Engineer: The surface in question is a largely helical patch, with methionines and leucines among polar and charged residues, on nucleoid-associated protein FJ299_13670 from unclassified Planctomycetota. An 89-residue minibinder covers it with two helices.

The target is: MWRSAEARGPEKEPMSGPLGDMGSLLRQAQAMQRELDKVREELKRASVRGSAGGGAVQVEASGDKQITRVRLDPELIKGGDVALIEELVLLASKDALTKAEQLAEKGMSRVTGGLQLPGM

The starting binder is: STEAEKKRRRKRLRKRETRRMEDFVEVADDMLNFLDKAEAEAEANAGDGKKKKRERARRNQKVIKGYVKKLKKAHSRSKAAQAAVKAAQ

A model of the two together, with the target as the first chain:
Amino acid sequence: MWRSAEARGPEKEPMSGPLGDMGSLLRQAQAMQRELDKVREELKRASVRGSAGGGAVQVEASGDKQITRVRLDPELIKGGDVALIEELVLLASKDALTKAEQLAEKGMSRVTGGLQLPGM
Amino acid sequence: STEAEKKRRRKRLRKRETRRMEDFVEVADDMLNFLDKAEAEAEANAGDGKKKKRERARRNQKVIKGYVKKLKKAHSRSKAAQAAVKAAQ
Repeated sequence: MWRSAEARGPEKEPMSGPLGDMGSLLRQAQAMQRELDKVREELKRASVRGSAGGGAVQVEASGDKQITRVRLDPELIKGGDVALIEELVLLASKDALTKAEQLAEKGMSRVTGGLQLPGM
Repeated sequence: STEAEKKRRRKRLRKRETRRMEDFVEVADDMLNFLDKAEAEAEANAGDGKKKKRERARRNQKVIKGYVKKLKKAHSRSKAAQAAVKAAQ
């Protein structure tokens, strides 16, 4: 009995049957889920900064694309050009969100690309 | 235009790879949740007769086989998407 299973064994054979394959797939999925959760938590805590108007408007966002701060240069405000201010805020916001997306893509590529670490 | 097209294609492939990976994880999570619920149902109905227990087990086996099929498919699609990204690098 046990020798039959082990005889496939001396056996560098895969563990028997579809049930063995299922366990391996579930373990892979669980490991991947843990890595995804780590990346998502890292993105929530990360910060990126977008800018426009040579830095006159700066927008900060988290890695999960939440805008957290907007800064306006007082000299821009003194100019009183509301349309310009609105446009620069839009541009800086788009810049921040693009950087957040890039950061998220980098994080996800570690999970999908099979990170190779020294000594591993 | 060729360089820009290659860059756009690589970006689309990476997004698809991520989605296939998320699908695989989601199917696995759904299957594990079903298994937990099936265990709880069996405990709650421990007093059922043998006929009811066999019918419940047969029903659950059908559901599990369905999840296994979905899991294998999602895994295969995830690997294919990963290979496509690699080929485009």

Analyst: All structures and binding outcomes here are computed predictions, not measurements. Each step mutates the template, meaning the best binder so far, and is compared with it.

Engineer: In the binder's first helix, Ala28 grazes target Leu26 and Ala29. Is the target predicted to be bound less tightly after mutating alanine 28 to serine?

Analyst: Yes, less tightly, with no reliable pose predicted, so the template stays. A hydroxyl may be poorly suited to those nonpolar neighbours.

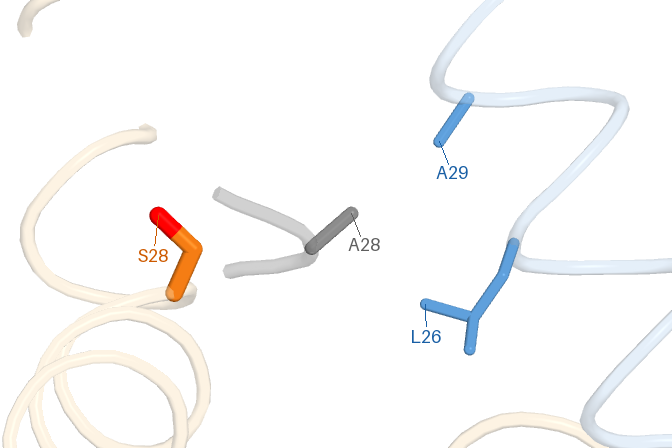
Alanine 28 to serine on the template's pose, with the old side chain gray, the new one orange, and target Leu26 and Ala29 blue. Each close-up shows one of several predicted models, with close polar atoms joined by dashes; only those that persist from model to model count as bonds in the text.

Engineer: In the binder's second helix, Lys72 has no steady target contact. What's the likely effect of lysine 72 to leucine?

Analyst: Likely a loss in binding, so lysine stays. The binder's placement becomes uncertain, which the contacts don't explain.

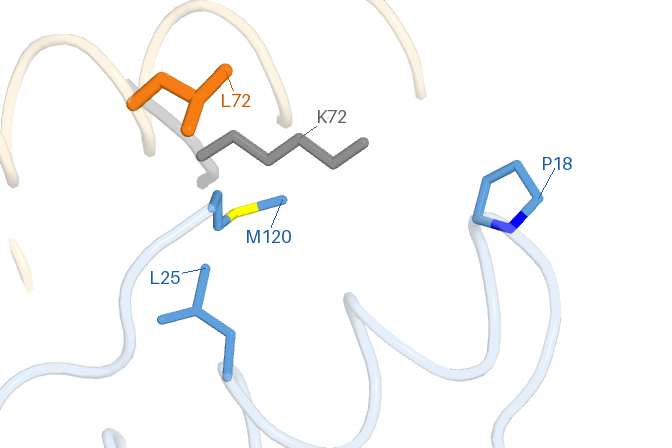
Lysine 72 to leucine, with target Pro18, Leu25 and Met120.

Engineer: Binder Glu17 and Gln82 hydrogen-bond to target Thr112, while binder Met21 rests against target Met32, Leu36, Val111 and Thr112. How do glutamate 17 to leucine, methionine 21 to phenylalanine and glutamine 82 to arginine together change predicted affinity?

Analyst: They probably lower it, and none is kept. No dependable pose emerges. Lost hydrogen bonds or crowding by the ring could be responsible.

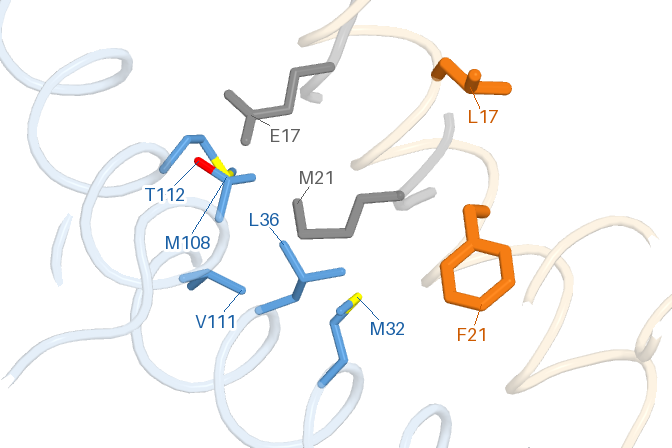
Methionine 21 to phenylalanine and glutamate 17 to leucine on the template's pose, with target Met32, Leu36 and Thr112.

Engineer: Binder Glu17 both packs against and hydrogen-bonds to target Thr112. Does glutamate 17 to leucine alone disrupt the modelled association?

Analyst: Yes, association is predicted to suffer, and the pose is unresolved. Leucine's side chain cannot hydrogen-bond, which suggests that the polar link matters. Glutamate stays.

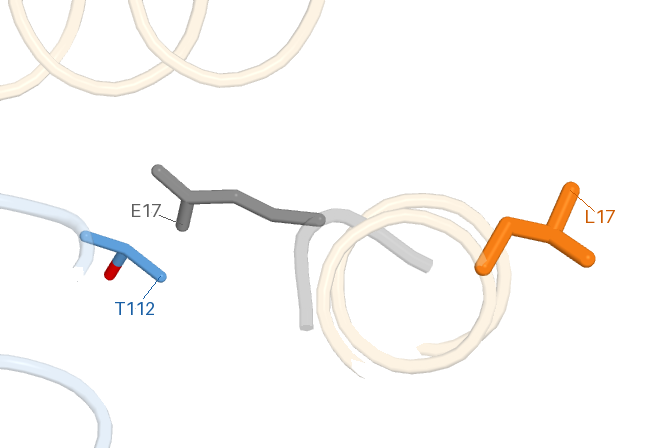
Glutamate 17 to leucine on the template's pose, with target Thr112.

Engineer: Binder Asp29 brushes target Gln33. Should we expect looser binding after aspartate 29 to proline?

Analyst: Yes, looser binding is expected, without a clear pose, so it is dropped. Proline lacks a backbone amide hydrogen and may distort the first helix.

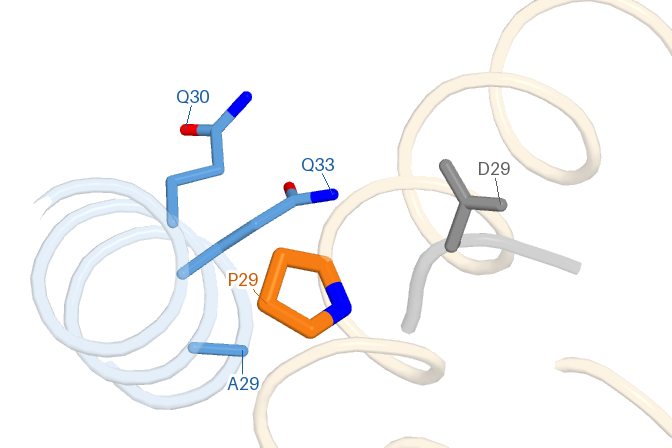
Aspartate 29 to proline on the template's pose, with target Ala29, Gln30 and Gln33.

Engineer: Binder Val25 lies against target Met32 and Gln33, binder Leu32 meets target Gln30, and binder Lys72 has no regular partner. What's the likely effect of valine 25 to alanine, leucine 32 to methionine and lysine 72 to serine?

Analyst: Likely weaker binding, so the template stands. The predicted placement is unreliable. Alanine may give up useful packing, but the three effects can't be separated.

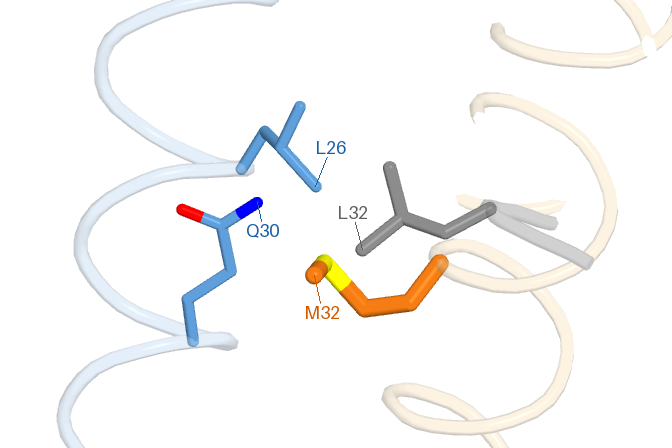
Leucine 32 to methionine, with target Leu26 and Gln30.

Engineer: Binder Met21 and Val25 share target Met32, and binder Ala28 skims target Leu26 and Ala29. How do methionine 21 to tryptophan, valine 25 to tyrosine and alanine 28 to valine change computed affinity?

Analyst: They probably lower it and are set aside. No convincing complex appears, perhaps because three larger side chains overcrowd one helix face.

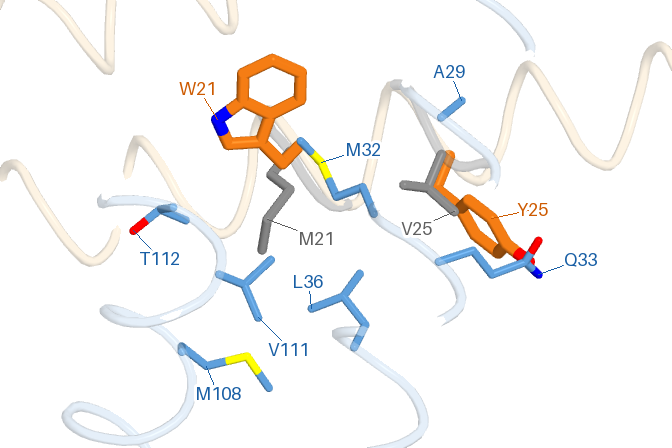
Methionine 21 to tryptophan and valine 25 to tyrosine on the template's pose, with target Met32, Gln33 and Leu36.

Engineer: Binder Met31 just reaches target Leu26. Does methionine 31 to tryptophan disrupt the predicted association?

Analyst: Yes, disruption is predicted, with no settled pose. A rigid indole may not fit where flexible methionine does, and methionine stays.

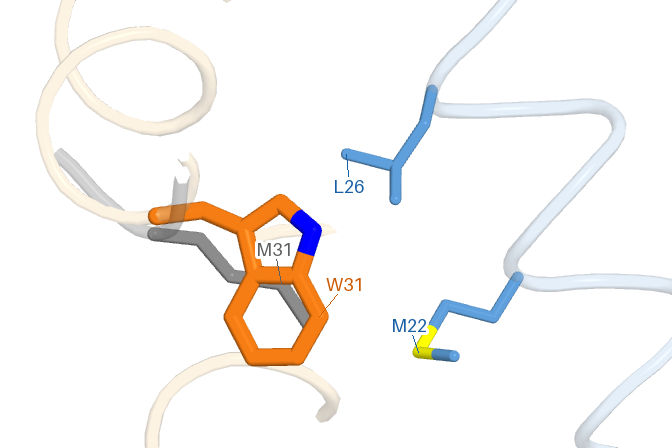
Methionine 31 to tryptophan on the template's pose, with target Met22 and Leu26.

Engineer: Binder Glu17 bonds to target Thr112, binder Val25 contacts target Met32 and Gln33, and binder Asp29 grazes that glutamine. Is a looser hold expected after glutamate 17 to glutamine, valine 25 to alanine and aspartate 29 to glutamate?

Analyst: Yes, a looser hold is predicted, with an uncertain pose, so none carries forward. Both combinations containing binder Ala25 fare worse, though neither isolates it.

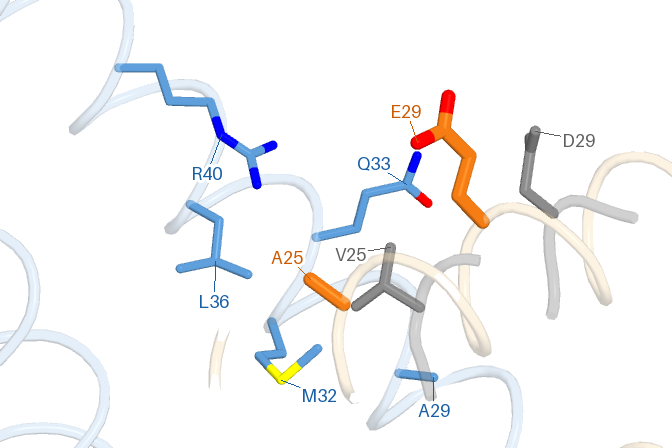
Valine 25 to alanine and aspartate 29 to glutamate, with target Met32, Gln33 and Arg40.

Engineer: At that same contact with target Met32 and Gln33, what's the likely effect of valine 25 to leucine?

Analyst: Likely a gain in binding, and this becomes the template. The pose shifts, and binder Leu25 settles against target Ala29. Leucine reaches farther and favors helices more than valine, and either property could help.

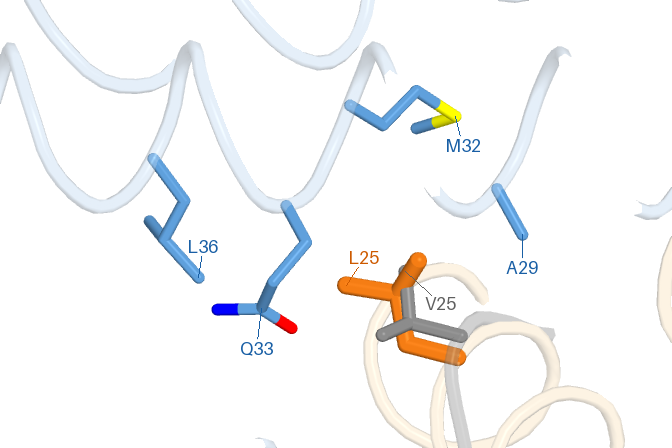
Valine 25 to leucine, with the old binder laid onto the new pose beside target Ala29, Met32 and Gln33.

Engineer: Binder Thr18 and Ser78 lightly touch target Met108 and Leu115 respectively, and binder Val68 leans on target Met22. How do threonine 18 to valine, valine 68 to serine and serine 78 to phenylalanine change predicted affinity?

Analyst: They probably lower it sharply, leaving no trustworthy pose, and the template stays. The bulky phenylalanine is a suspect, but this step alone can't assign blame.

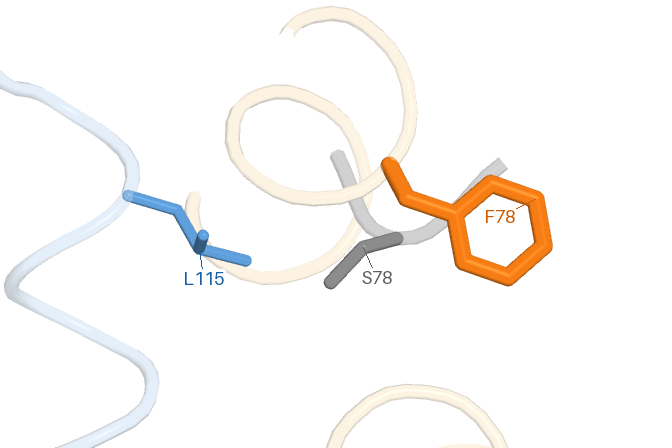
Serine 78 to phenylalanine on the template's pose, with target Leu115.

Engineer: Does valine 68 to serine alone, at the contact with target Met22, disrupt the modelled association?

Analyst: No, predicted association is strongly promoted, giving a new template. Binder Ser68 still meets target Met22. Binder Asn33 now contacts target Arg3, and binder His75 gains target Pro118 and a hydrogen bond to the target's Gln116 backbone, while binder Met21 loses target Met108. A smaller side chain may let the helices seat differently. The previous loss therefore seems to involve the accompanying mutations.

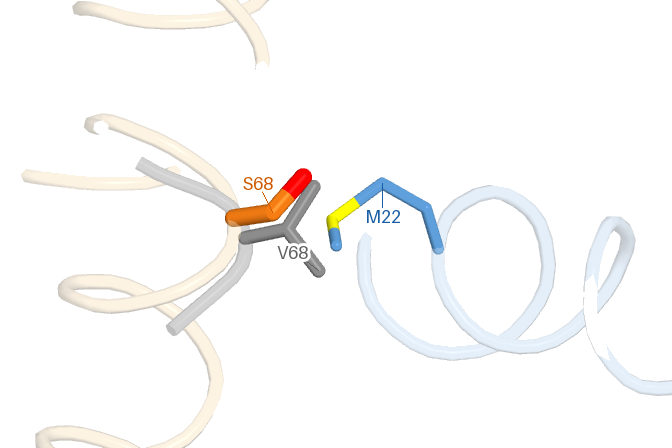
Valine 68 to serine, with target Met22.

Engineer: Binder Thr18 grazes target Met108, binder Asp29 now lies against target Arg3, and binder Lys37 has no steady partner. Is weaker binding expected after threonine 18 to valine, aspartate 29 to arginine and lysine 37 to glutamate?

Analyst: No, tighter binding is predicted, and all three enter the template. Binder Val18 packs against target Met108, binder Arg29 brushes target Gln33, and binder Glu37 stays free. Binder Gln82 gains a hydrogen bond to target Gln116, while binder His75 loses its bond there and binder Asn33 releases target Arg3. Valine's nonpolar packing may help, but its contribution isn't isolated.

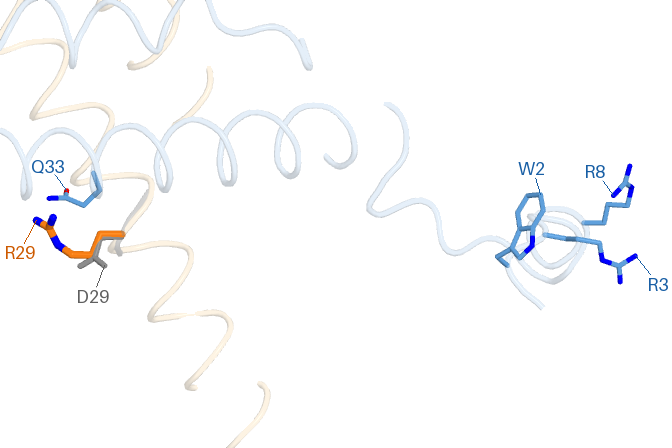
Aspartate 29 to arginine, with target Trp2, Arg3, Arg8 and Gln33.

Engineer: Near the binder's end, Lys86 only just meets target Gln116. What's the likely effect of lysine 86 to glycine?

Analyst: Likely no real change in binding, so the template keeps lysine. Glycine makes no lasting contact, suggesting that the original touch contributes little.

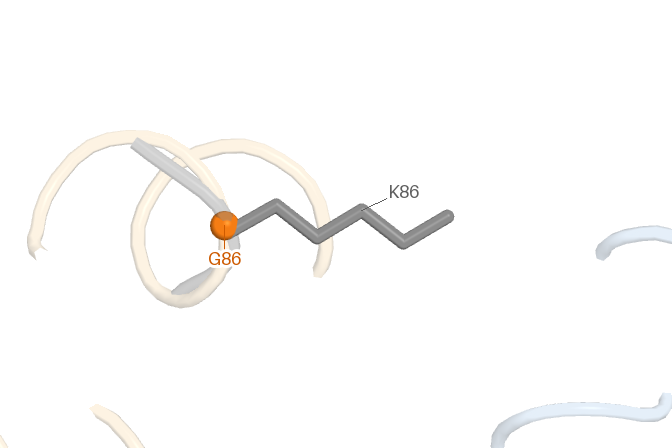
Lysine 86 to glycine, with the old binder laid onto the new pose and no target residue close enough to draw.

Engineer: Binder Ile64 sits against target Met22. How does isoleucine 64 to leucine change computed affinity?

Analyst: It probably leaves it unchanged, and isoleucine stays. Leucine loses that contact, while binder Lys79 gains a hydrogen bond to the target's Leu115 backbone. The two changes may offset each other.

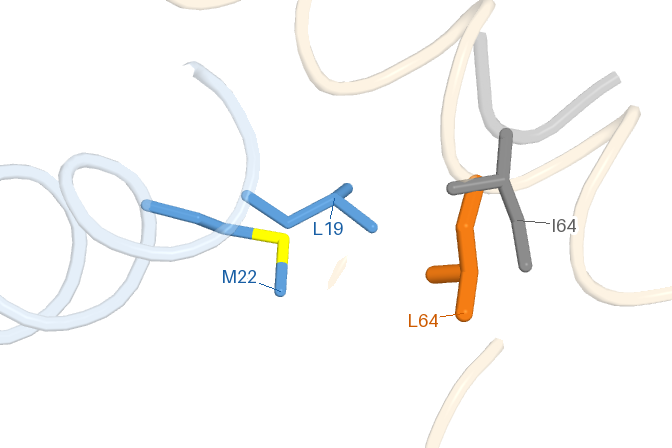
Isoleucine 64 to leucine, with target Leu19 and Met22.

Engineer: Binder Gln82 hydrogen-bonds to the target's Thr112 backbone and Gln116, and packs against target Leu115 and Gln116. Does glutamine 82 to glutamate disrupt the predicted association?

Analyst: Yes, association is predicted to weaken, so glutamine stays. The pose shifts, leaving binder Glu82 skimming target Thr112 and Gly113. Binder Met21 gains target Leu36, but binder Phe24 and Ser78 lose target Leu115, and binder Leu25 loses target Met32. Glutamate lacks the amide's hydrogen-bond donor, which a backbone carbonyl may need here.

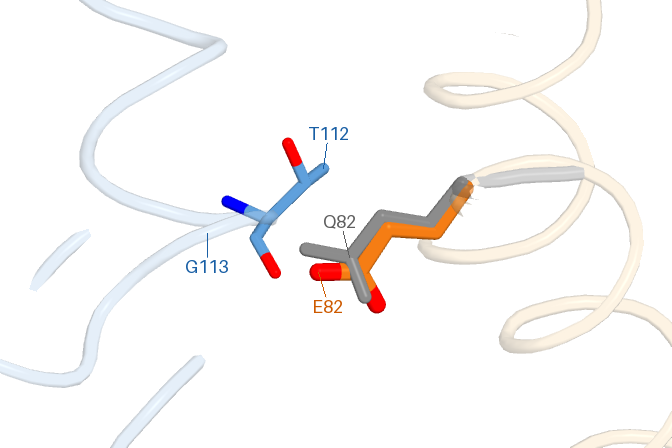
Glutamine 82 to glutamate, with the old binder laid onto the new pose beside target Thr112 and Gly113.

Engineer: Binder Ser78 nestles against target Leu115. Is the target predicted to be bound less tightly after serine 78 to isoleucine?

Analyst: Yes, far less tightly in the prediction, so serine stays. The binder moves, and its Ile78 merely grazes target Met32. Binder Met21 gains target Leu36, but binder Phe24 loses target Met32 and Leu115, and binder Lys79 also loses that leucine. There seems to be little room here, which fits the earlier combination containing phenylalanine.

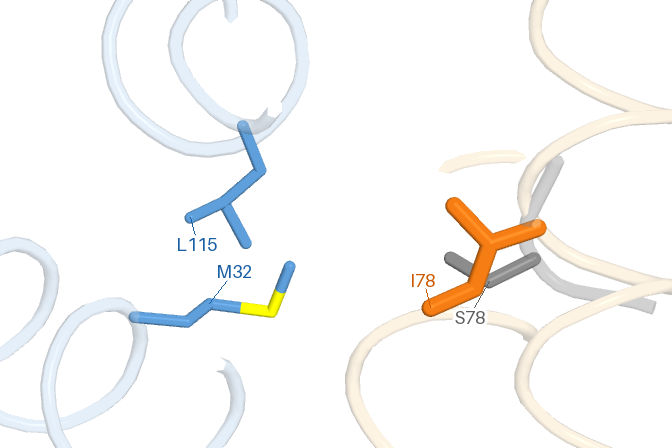
Serine 78 to isoleucine, with target Met32 and Leu115.

Engineer: Binder Phe24 contacts target Ala29, Met32 and Leu115. What's the likely effect of phenylalanine 24 to leucine?

Analyst: Likely a large loss in binding, so the ring is retained. In a shifted pose, leucine hardly reaches target Met32. Binder Met21 again gains target Leu36, but binder Arg14 and Ser78 lose packing with target Glu105 and Leu115 respectively, and binder His75 loses its hydrogen bond to target Gln28. The broad ring probably bridges a gap that leucine cannot fill.

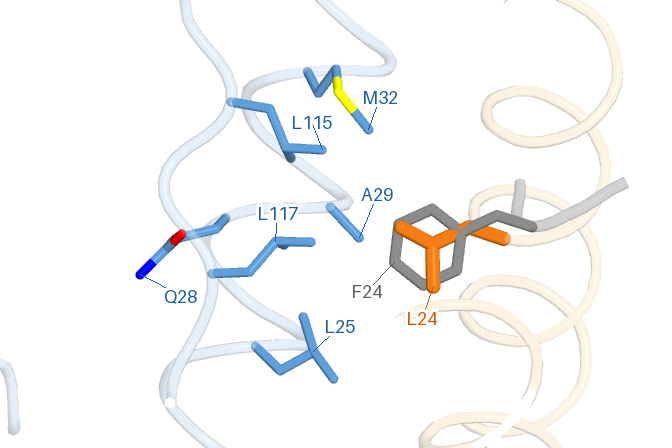
Phenylalanine 24 to leucine, with target Ala29, Met32 and Leu115.

Engineer: Binder Lys72 now brushes target Pro18 and Leu25. How does lysine 72 to arginine change predicted affinity?

Analyst: It probably leaves it about the same, and lysine stays. Arginine forms a salt bridge with target Asp21 and lies against target Met22. The cost of shedding water and ordering a long side chain may cancel the benefit.

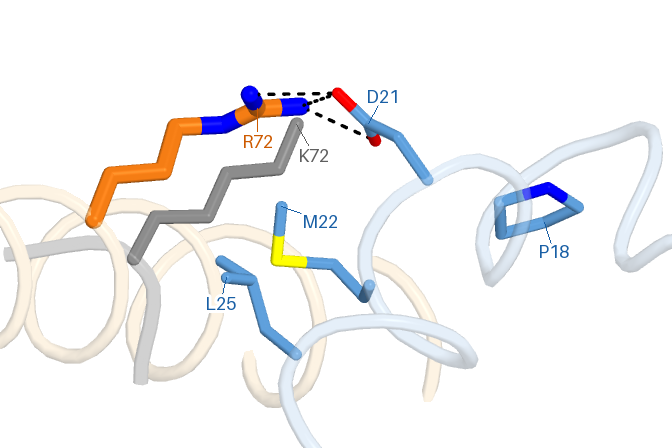
Lysine 72 to arginine, with target Pro18, Asp21, Met22 and Leu25.

Engineer: Which design comes out best overall?

Analyst: The template carrying threonine 18 to valine, valine 25 to leucine, aspartate 29 to arginine, lysine 37 to glutamate and valine 68 to serine. It is predicted to bind far better than the start, with a confidently modelled interface.

Its sequence is: STEAEKKRRRKRLRKREVRRMEDFLEVARDMLNFLDEAEAEAEANAGDGKKKKRERARRNQKVIKGYSKKLKKAHSRSKAAQAAVKAAQ

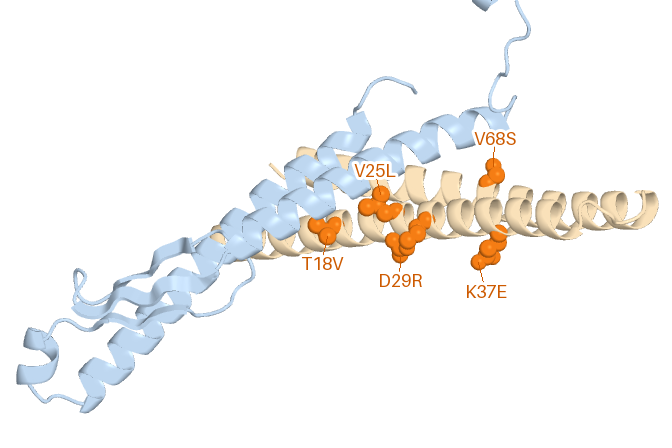
The whole final complex, with the target pale blue, the binder pale orange, and side chains that differ from the start as orange spheres.

Engineer: What does this target want from a binder?

Analyst: The predictions favor a nonpolar stripe along the binder's first helix. Its Val18 and Met21 cover target Met108 and Val111, its aromatic Phe24 and aliphatic Leu25 cover target Ala29 and Met32, and its Met31 and Leu32 cover target Leu26. On the second helix, binder Ile64 and Leu71 meet target Met22, while small serines are favored at binder positions 68 and 78.

Polar contacts border this packing. Binder Glu17 and Gln82 hydrogen-bond to target Thr112, and replacing either alone lowers predicted binding. Binder His75 bonds to target Gln28, and binder Lys11, Arg14 and Glu22 pair with target Glu101, Glu105 and Arg40, though no step tests those residues.

In the binder, the predictions disfavor bulk at 78, leucine at 17, 24 or 72, glutamate at 82, serine at 28, proline at 29 and tryptophan at 31. They favor matching each side chain to the available space and hydrogen-bond partners over simply making it larger or more hydrophobic.